# Side-chain substitutions in a minibinder against a YceI family protein

The target was a YceI family protein from Bacteroidota.

Target sequence: MNTLRVIFFSLMGIVLFHTTTYAQDKYICKTGHVYFISKTDIIDIDADNYNLASILNTKNGEVIFMIPMRGFKFKLPLAEEHFNENYIESEKYPQAKFKGKFINFDKIDFSKDGQQYVEVEGEMSIHGQTKKIKEAGIIEIRKGEIHAKSILKIALQDYGIKIPNLVINKVADIIDVKIDLKYEPFTK

Starting binder sequence: MSKQEKKIIKMLKRLPELFKILQKAFKKAIKSGNKEDIETFKDDAKEYIFFAELVVQEIKKFIQ

The predicted pose of the binder on its target:
């Protein structure tokens, strides 16, 4: 009886210690970088946003992110105003949102340092329209931190974003949106 | 020729071409009066105004 009780408490202590070390399953990014450029033969229009917020759950492979549309900063203030008022309608649709999962989750080892290929599938909401998307990316794991990079291909017409008949140059219907996220452990 | 001068030349060439497109959209909207043609004109006008403002900005920089 006493020997079994001592063994039981010792195993409970080991389990509690291991569960404490395994409690880190959520990672957060509050300042994720989003970049796109529209290159033309007359003028290049580019924008950066450093306000992407994201949560990554490494236990189940869920990822969510939110991009405040007014967080996009353009080198050309006129382009910024035009983007917000006439293209994306940022006052009416203040955020872009994504909710999805790693579809190759069983191939990802979040305890292993180095680069790993990832594929994410989920729902992207932009301009009040929601579209299922599937995109590839790379994660780099270094000493408990996760650095994720991807290029999202956004078809403007899928999100009800109108391209006028009068255009300065032909605008690509599909925009490459570069995503660069540095995740930290969410311990609080 | 400087990068700025080349840009202004391209803008000054493009601006009247865009004006013709805008003028055509306006005439169609007035003639038909329908909602779709009016919205087409409004969308084209917003893009034209944006480009015209950029042209003014570049000219202002150049003549400083």
């Amino acid at each position: 009886m006493n020997t079994l009780r001592v063994i039981f408490f010792s195993l409970m202590g080991i389990v509690l210690f291991h569960t404490t070390t395994y409690a880190q399953d959520k990672y957060i990014c509050k300042t994720g970088h989003v970049y796109f450029i529209s290159k033309t033969d007359i003028i290049d229009i580019d924008a950066d946003n450093y306000n992407l917020a994201s949560i990554l759950n490494t236990k189940n492979g869920e990822v969510i992110f939110m991009i405040p549309m007014r967080g996009f900063k353009f080198k050309l203030p006129l382009a910024e105003e035009h983007f917000n008022e006439n293209y994306i309608e940022s006052e009416k649709y203040p955020q872009a949102k994504f909710k999805g999962k790693f579809i190759n989750f069983d191939k990802i080892d979040f305890s292993k340092d180095g680069q790993q290929y990832v594929e994410v599938e989920g729902e992207m909401s932009i301009h009040g329209q929601t579209k299922k998307i599937k995109e590839a990316g790379i994660i780099e794991i270094r000493k408990g931190e996760i650095h994720a990079k991807s290029i999202l291909k956004i078809a403007l017409q899928d999100y009800g974003i109108k391209i006028p008949n009068l255009v300065i140059n032909k605008v690509a219907d599909i925009i490459d949106v570069k995503i660069d996220l540095k995740y930290e452990p969410f311990t609080k | 020729m400087s990068k700025q001068e080349k840009k202004i030349i391209k803008m000054l060439k493009r601006l009247p071409e865009l004006f013709k497109i805008l003028q055509k959209a306006f005439k169609k909207a007035i003639k038909s009066g329908n909602k779709e043609d009016i919205e087409t004109f409004k969308d084209d006008a917003k893009e034209y105004i944006f480009f015209a403002e950029l042209v003014v900005q570049e000219i202002k920089k150049f003549i400083q």

All structures described here are computed models of the binder with its target, and every binding outcome is a prediction drawn from them, not a measurement.

## Around the target's Leu166 loop

The first variant combined L22M and E47K, and computed binding fell steeply relative to the starting design. Glu47, on the binder's second helix, had formed hydrogen bonds with the target's His82 and Tyr87 and rested against Pro164 and Leu166. Leu22, on the first helix, had only grazed Leu166. The variant could not be placed reliably on the target. Replacing a hydrogen-bond acceptor with a positively charged donor at position 47 is a plausible cause, but the paired substitutions cannot be separated.

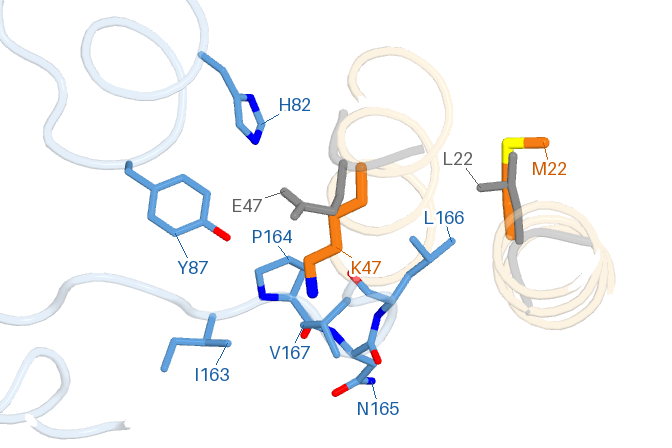
E47K and L22M overlaid on the earlier design's pose near the target's His82, Tyr87 and Leu166, with old side chains in gray, new ones in orange and target residues in blue. Each close-up shows one of several predicted models, with close polar atoms joined by dashes; the description keeps to bonds found in a majority of the models.

D44E, on the second helix, was predicted to weaken binding. Asp44 had lain against the target's Asn165 and Leu166 and hydrogen-bonded to their backbone, whereas glutamate scarcely reached Asn165. The binder's Ile21 and Tyr48 also lost Leu166, and Arg14 lost its bond to the Ile168 backbone, although Lys7 gained contact with the target's Ile43. Since the charge was unchanged, the extra methylene probably put the carboxylate out of register with the loop.

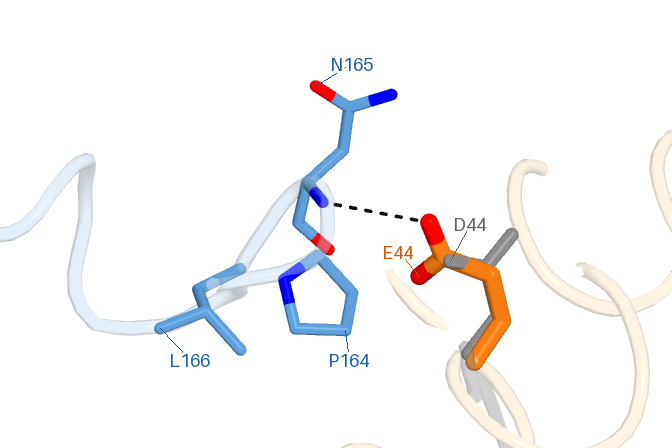
D44E beside the target's Pro164, Asn165 and Leu166.

Computed binding also went down with T40G, one turn earlier on the same helix. Thr40 had made marginal contact with the target's Asn165, and glycine made no lasting contact. The bond from the binder's Arg14 to the Ile168 backbone again disappeared. Glycine favors flexibility, so a less stable helix may have mattered more than the small contact lost.

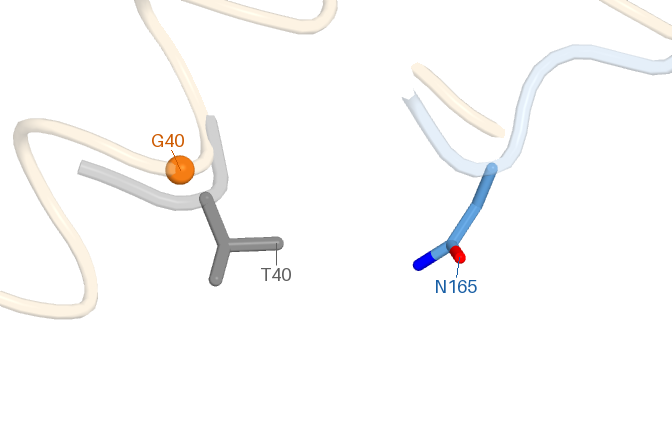
T40G with the target's Asn165.

The first-helix pair I21T and L22Y was predicted to weaken binding greatly. Ile21 had packed against the target's Leu166, with Leu22 at the fringe of that contact, and the variant had no dependable bound arrangement. Threonine offers less nonpolar surface than isoleucine, while tyrosine needs more room than leucine. Either or both could have been responsible.

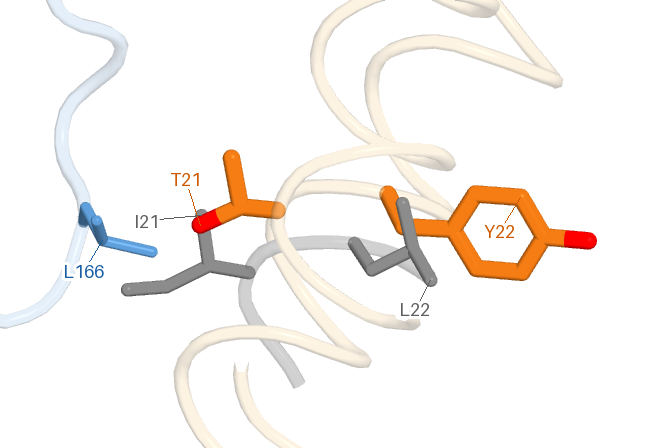
I21T and L22Y near the target's Leu166.

With L22F alone, computed binding went down, and the binder's placement was again uncertain. Phenylalanine preserved the hydrophobic character of the position, so greasiness was evidently not enough. Leucine's faint contact with the target's Leu166 explains little here, and its shape may instead have suited the packing between the binder's helices.

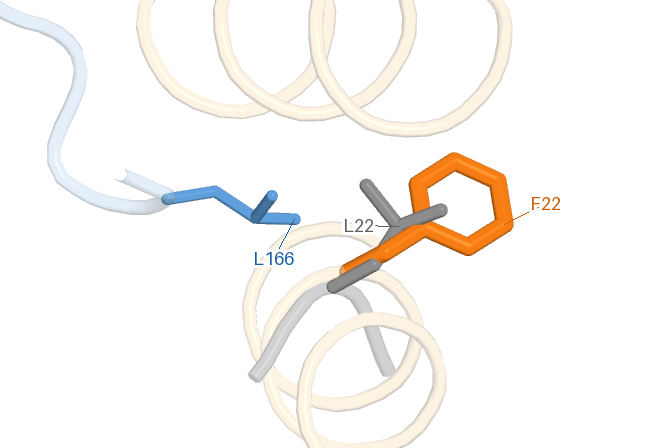
L22F near the target's Leu166.

E39Y, on the second helix, lowered predicted binding. Glu39 had just brushed the target's Lys162, and tyrosine found no consistent partner. The loss of a negative charge near that lysine may have contributed, although the model had shown no salt bridge between them.

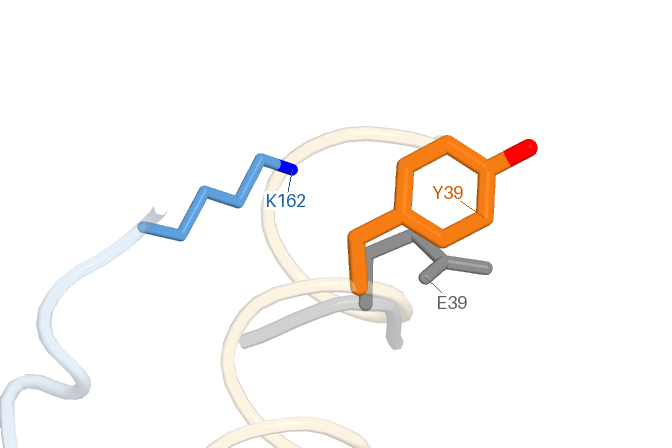
E39Y with the target's Lys162.

The conservative substitution E47D was also predicted to weaken binding. Where Glu47 had linked the target's His82 and Tyr87 to Pro164 and Leu166, the aspartate variant gave no trustworthy pose. A carboxylate on a shorter side chain probably could not reach the same partners. Positions 44 and 47 thus appeared to need acids of different lengths.

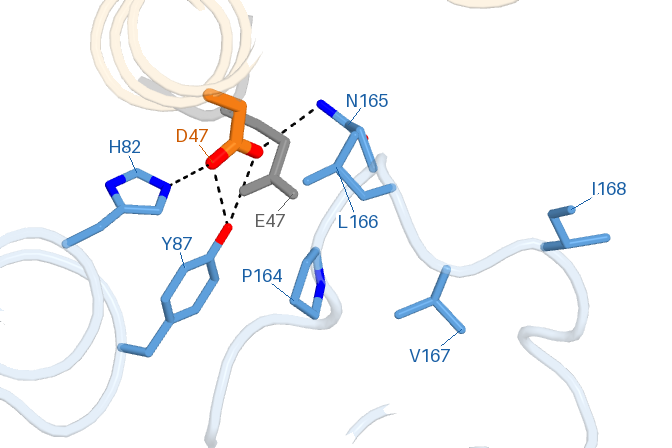
E47D among the target's His82, Tyr87, Pro164 and Leu166.

Computed binding dropped with L22E. Glutamate lost leucine's slight contact with the target's Leu166, and other contacts shifted. The binder's Arg14 exchanged its bond to the Val167 backbone for a salt bridge with Asp41, while Asp44 came away from Asn165. New packing of the binder's Lys7 on the target's Ile43, and of Glu47 on Tyr87, did not compensate. As with phenylalanine, the result suggested an indirect role for Leu22 in positioning its neighbors.

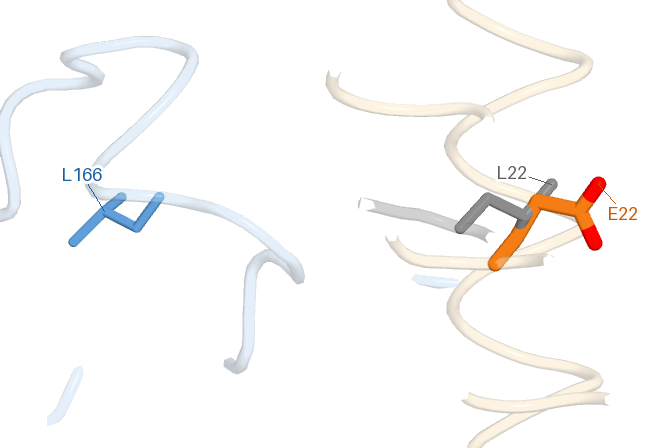
L22E near the target's Leu166.

D44G produced a large fall in computed binding. It removed the side chain that had hydrogen-bonded to the backbone of the target's Asn165 and Leu166, and no reliable pose emerged. Glycine may also have loosened the helix. Together with D44E, this pointed to a need for a short polar side chain at position 44, and the starting design remained the current lead.

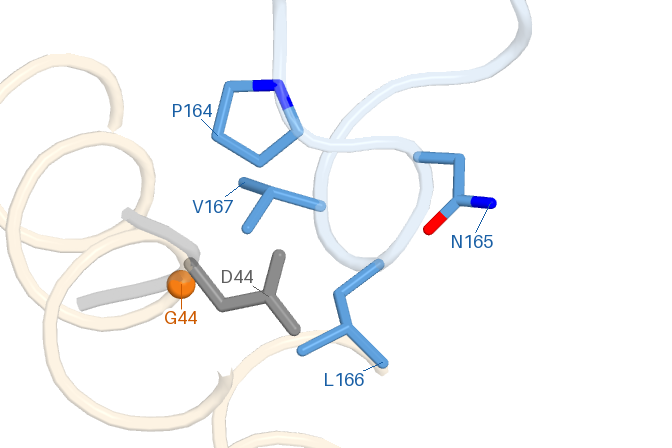
D44G beside the target's Pro164, Asn165, Leu166 and Val167.

## Along the binder's second helix

E53R was predicted to strengthen binding. Glu53 had packed against Leu78 on a helix of the target, and arginine kept that contact while forming a salt bridge with Glu81. Its aliphatic stem could cover the leucine as its positive tip met the acid, probably turning an unfavorable pairing of like charges into an attraction. This variant became the current lead.

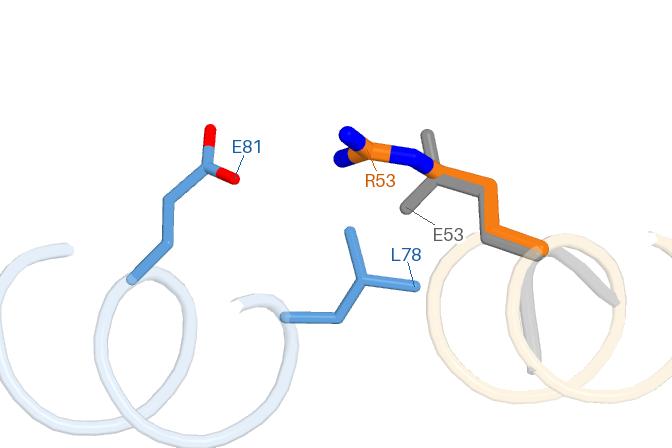
E53R with the target's Leu78 and Glu81.

Adding D43V and Y48F to that lead raised computed binding further. The binder's Asp43 had hardly met the target's Lys162 and Pro164, but valine packed against both, and Glu39 also settled against Lys162. Phe48 retained the contact that Tyr48 had made with Leu166. Valine plausibly suited the proline ring and the lysine's hydrocarbon stem, while removing the tyrosine hydroxyl may have suited a nonpolar setting. Neither substitution was tested alone, and both were carried forward in the current lead.

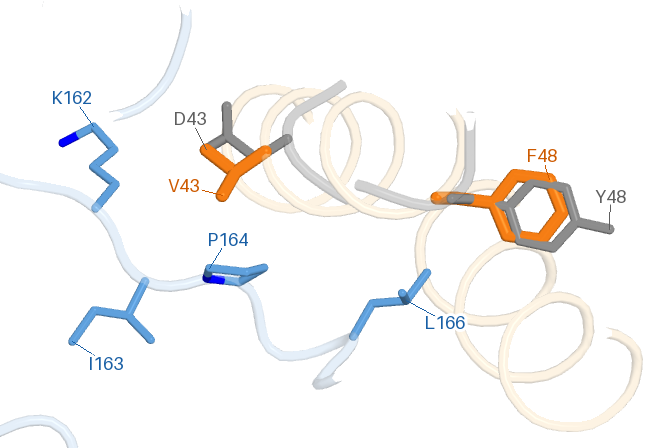
D43V and Y48F beside the target's Lys162, Pro164 and Leu166.

F50Y made computed binding go down. The binder's Phe50 had sat among the target's Ile45, Leu78, Ala79, His82 and Ile168. Tyrosine kept the contacts with the target helix but lost both isoleucines. Its hydroxyl was probably difficult to accommodate in this largely nonpolar pocket, so that the ring sat differently.

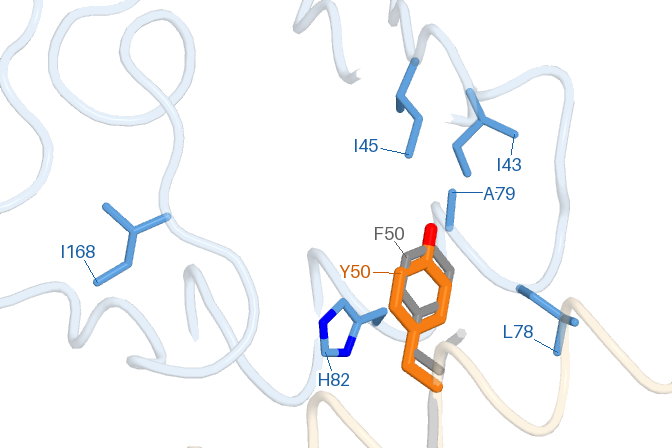
F50Y among the target's Ile45, Leu78, Ala79, His82 and Ile168.

Together, M11F and R53F were predicted to weaken binding sharply. On the first helix, Phe11 packed against the target's Ile42 as methionine had. Phe53 still touched Leu78 but could not form the salt bridge with Glu81, and the binder's neighboring Leu54 lost Leu78. Losing the charge pair is consistent with the earlier gain from arginine, although the bulkier residue at position 11 may have shared the cost. Neither substitution was retained.

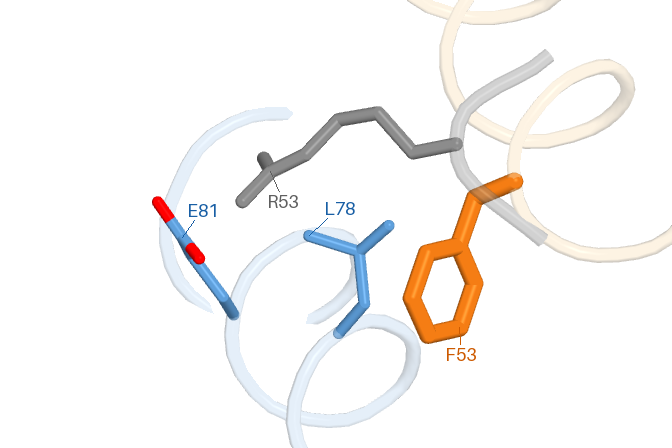
R53F with the target's Leu78 and Glu81.

## The target's Leu166–Lys170 segment and the Ile45 pocket

L18Y, on the first helix, left predicted binding essentially unchanged. Leu18 had packed against the target's Leu166, and tyrosine extended the contact to Ile168. The binder's Arg14 gained a salt bridge with Asp41, and Ile21 and Asp44 made new contacts with Asn165. However, Arg14 lost its bond to the Val167 backbone and Leu22 lost Leu166. Gains and losses appeared to cancel, and the current lead kept its leucine.

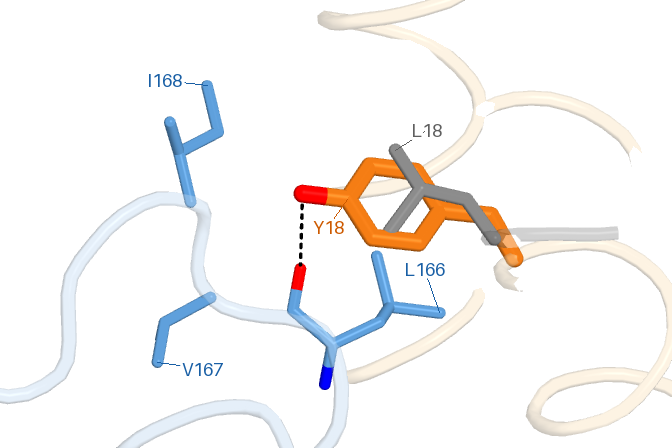
L18Y beside the target's Leu166, Val167 and Ile168.

With L18D, computed binding went up. Aspartate still lay against the target's Leu166, and the changes were mostly around it. The binder's Glu17 formed a salt bridge with Lys170, Lys10 packed on Ile42, and Ile21 reached Asn165. Meanwhile, Arg14 and Asp44 lost their bonds to the backbone of Val167 and Leu166, respectively, and Leu22 lost Leu166. The short side chain may have let the first helix settle differently, but its own contacts do not explain the gain. The variant became the current lead.

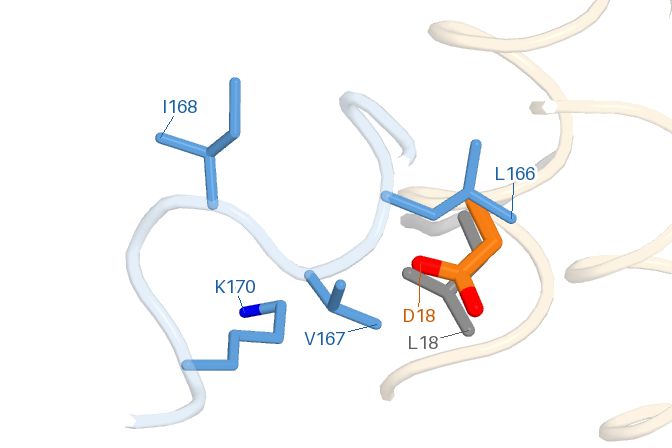
L18D with the target's Leu166, Val167, Ile168 and Lys170.

Repeated in this background, F50Y was predicted to weaken binding severely. Tyrosine again kept the target's Leu78, Ala79 and His82 while losing Ile45. The Glu17 salt bridge with Lys170 disappeared, as did the packing of the binder's Arg14 on Ile42 and Glu47 on Val167. Arg14 instead engaged Asp41 and Ile168, and Asp18 bonded to the Val167 backbone. The recurring loss of Ile45 supported the inference that the pocket disfavored a hydroxyl.

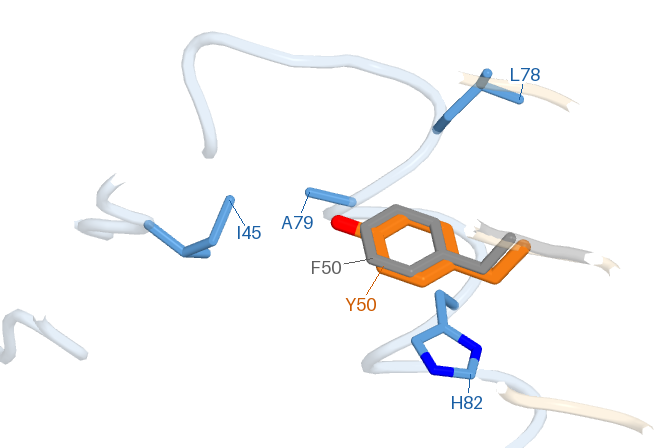
F50Y among the target's Ile45, Leu78, Ala79 and His82.

The combination of D18E and E39D sent computed binding far down. Glu18 reached beyond the target's Leu166 to pack on Val167 and Ile168 and hydrogen-bond to their backbone, while the shorter Asp39 only skimmed Lys162. The binder's Arg14 paired with Asp41, Glu47 gained a bond to Asn169 but lost Val167, and Phe51 moved from Ile42 to Ile168. The Glu17 salt bridge with Lys170 was lost. The added contacts may have come at the price of a poorer overall fit, though neither substitution can be blamed alone. Both were discarded.

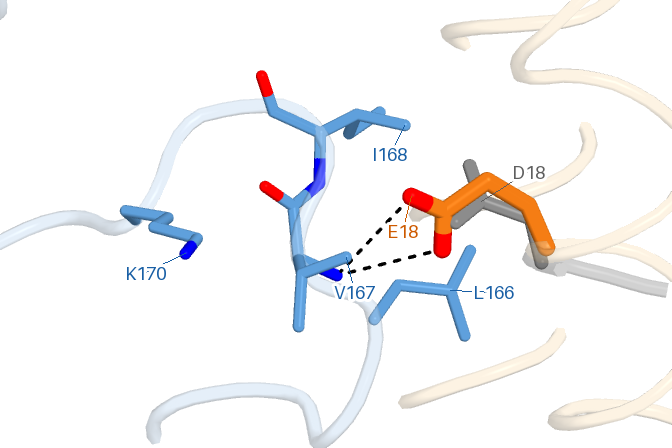
D18E with the target's Leu166, Val167, Ile168 and Lys170.

## The interface as a whole

The best design carried L18D, D43V, Y48F and E53R. It was predicted to bind far more strongly than the starting design, and its interface was modeled with confidence.

Final binder sequence: MSKQEKKIIKMLKRLPEDFKILQKAFKKAIKSGNKEDIETFKVDAKEFIFFARLVVQEIKKFIQ

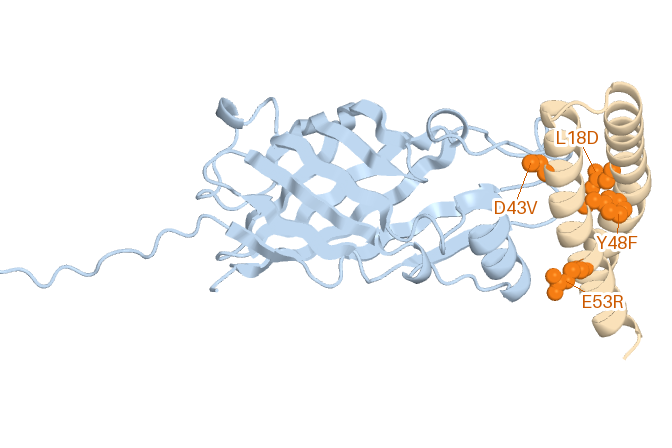
The whole final complex, with the target in pale blue, the binder in pale orange and side chains that differ from the start as orange spheres.

The predictions favored a binder that held the target's Leu166 loop and its Leu78–Tyr87 helical region together. The clearest preferences lay on the binder's second helix: aspartate at 44 for Asn165, glutamate at 47 for His82 and Tyr87, phenylalanine at 50 for the pocket at Ile45, and arginine at 53 for Leu78 and Glu81. Valine at 43 and phenylalanine at 48 were favored as a pair, supplying nonpolar surface to Pro164 and Leu166. On the first helix, aspartate was preferred at 18, accompanied by a salt bridge from Glu17 to the target's Lys170. The binder's Ile21 helped cover Leu166, and Met11 and Phe51 covered Ile42, though their separate contributions were not established.

The models argued against changing the length of the acids at binder positions 44 and 47, putting glycine at 40 or 44, adding a hydroxyl at 50, or replacing Leu22 or Glu39, despite their modest contacts. Additional contacts alone did not reliably raise predicted binding. The favored side chains were those whose length and polarity suited their own patch of the target while leaving these central interactions largely in place.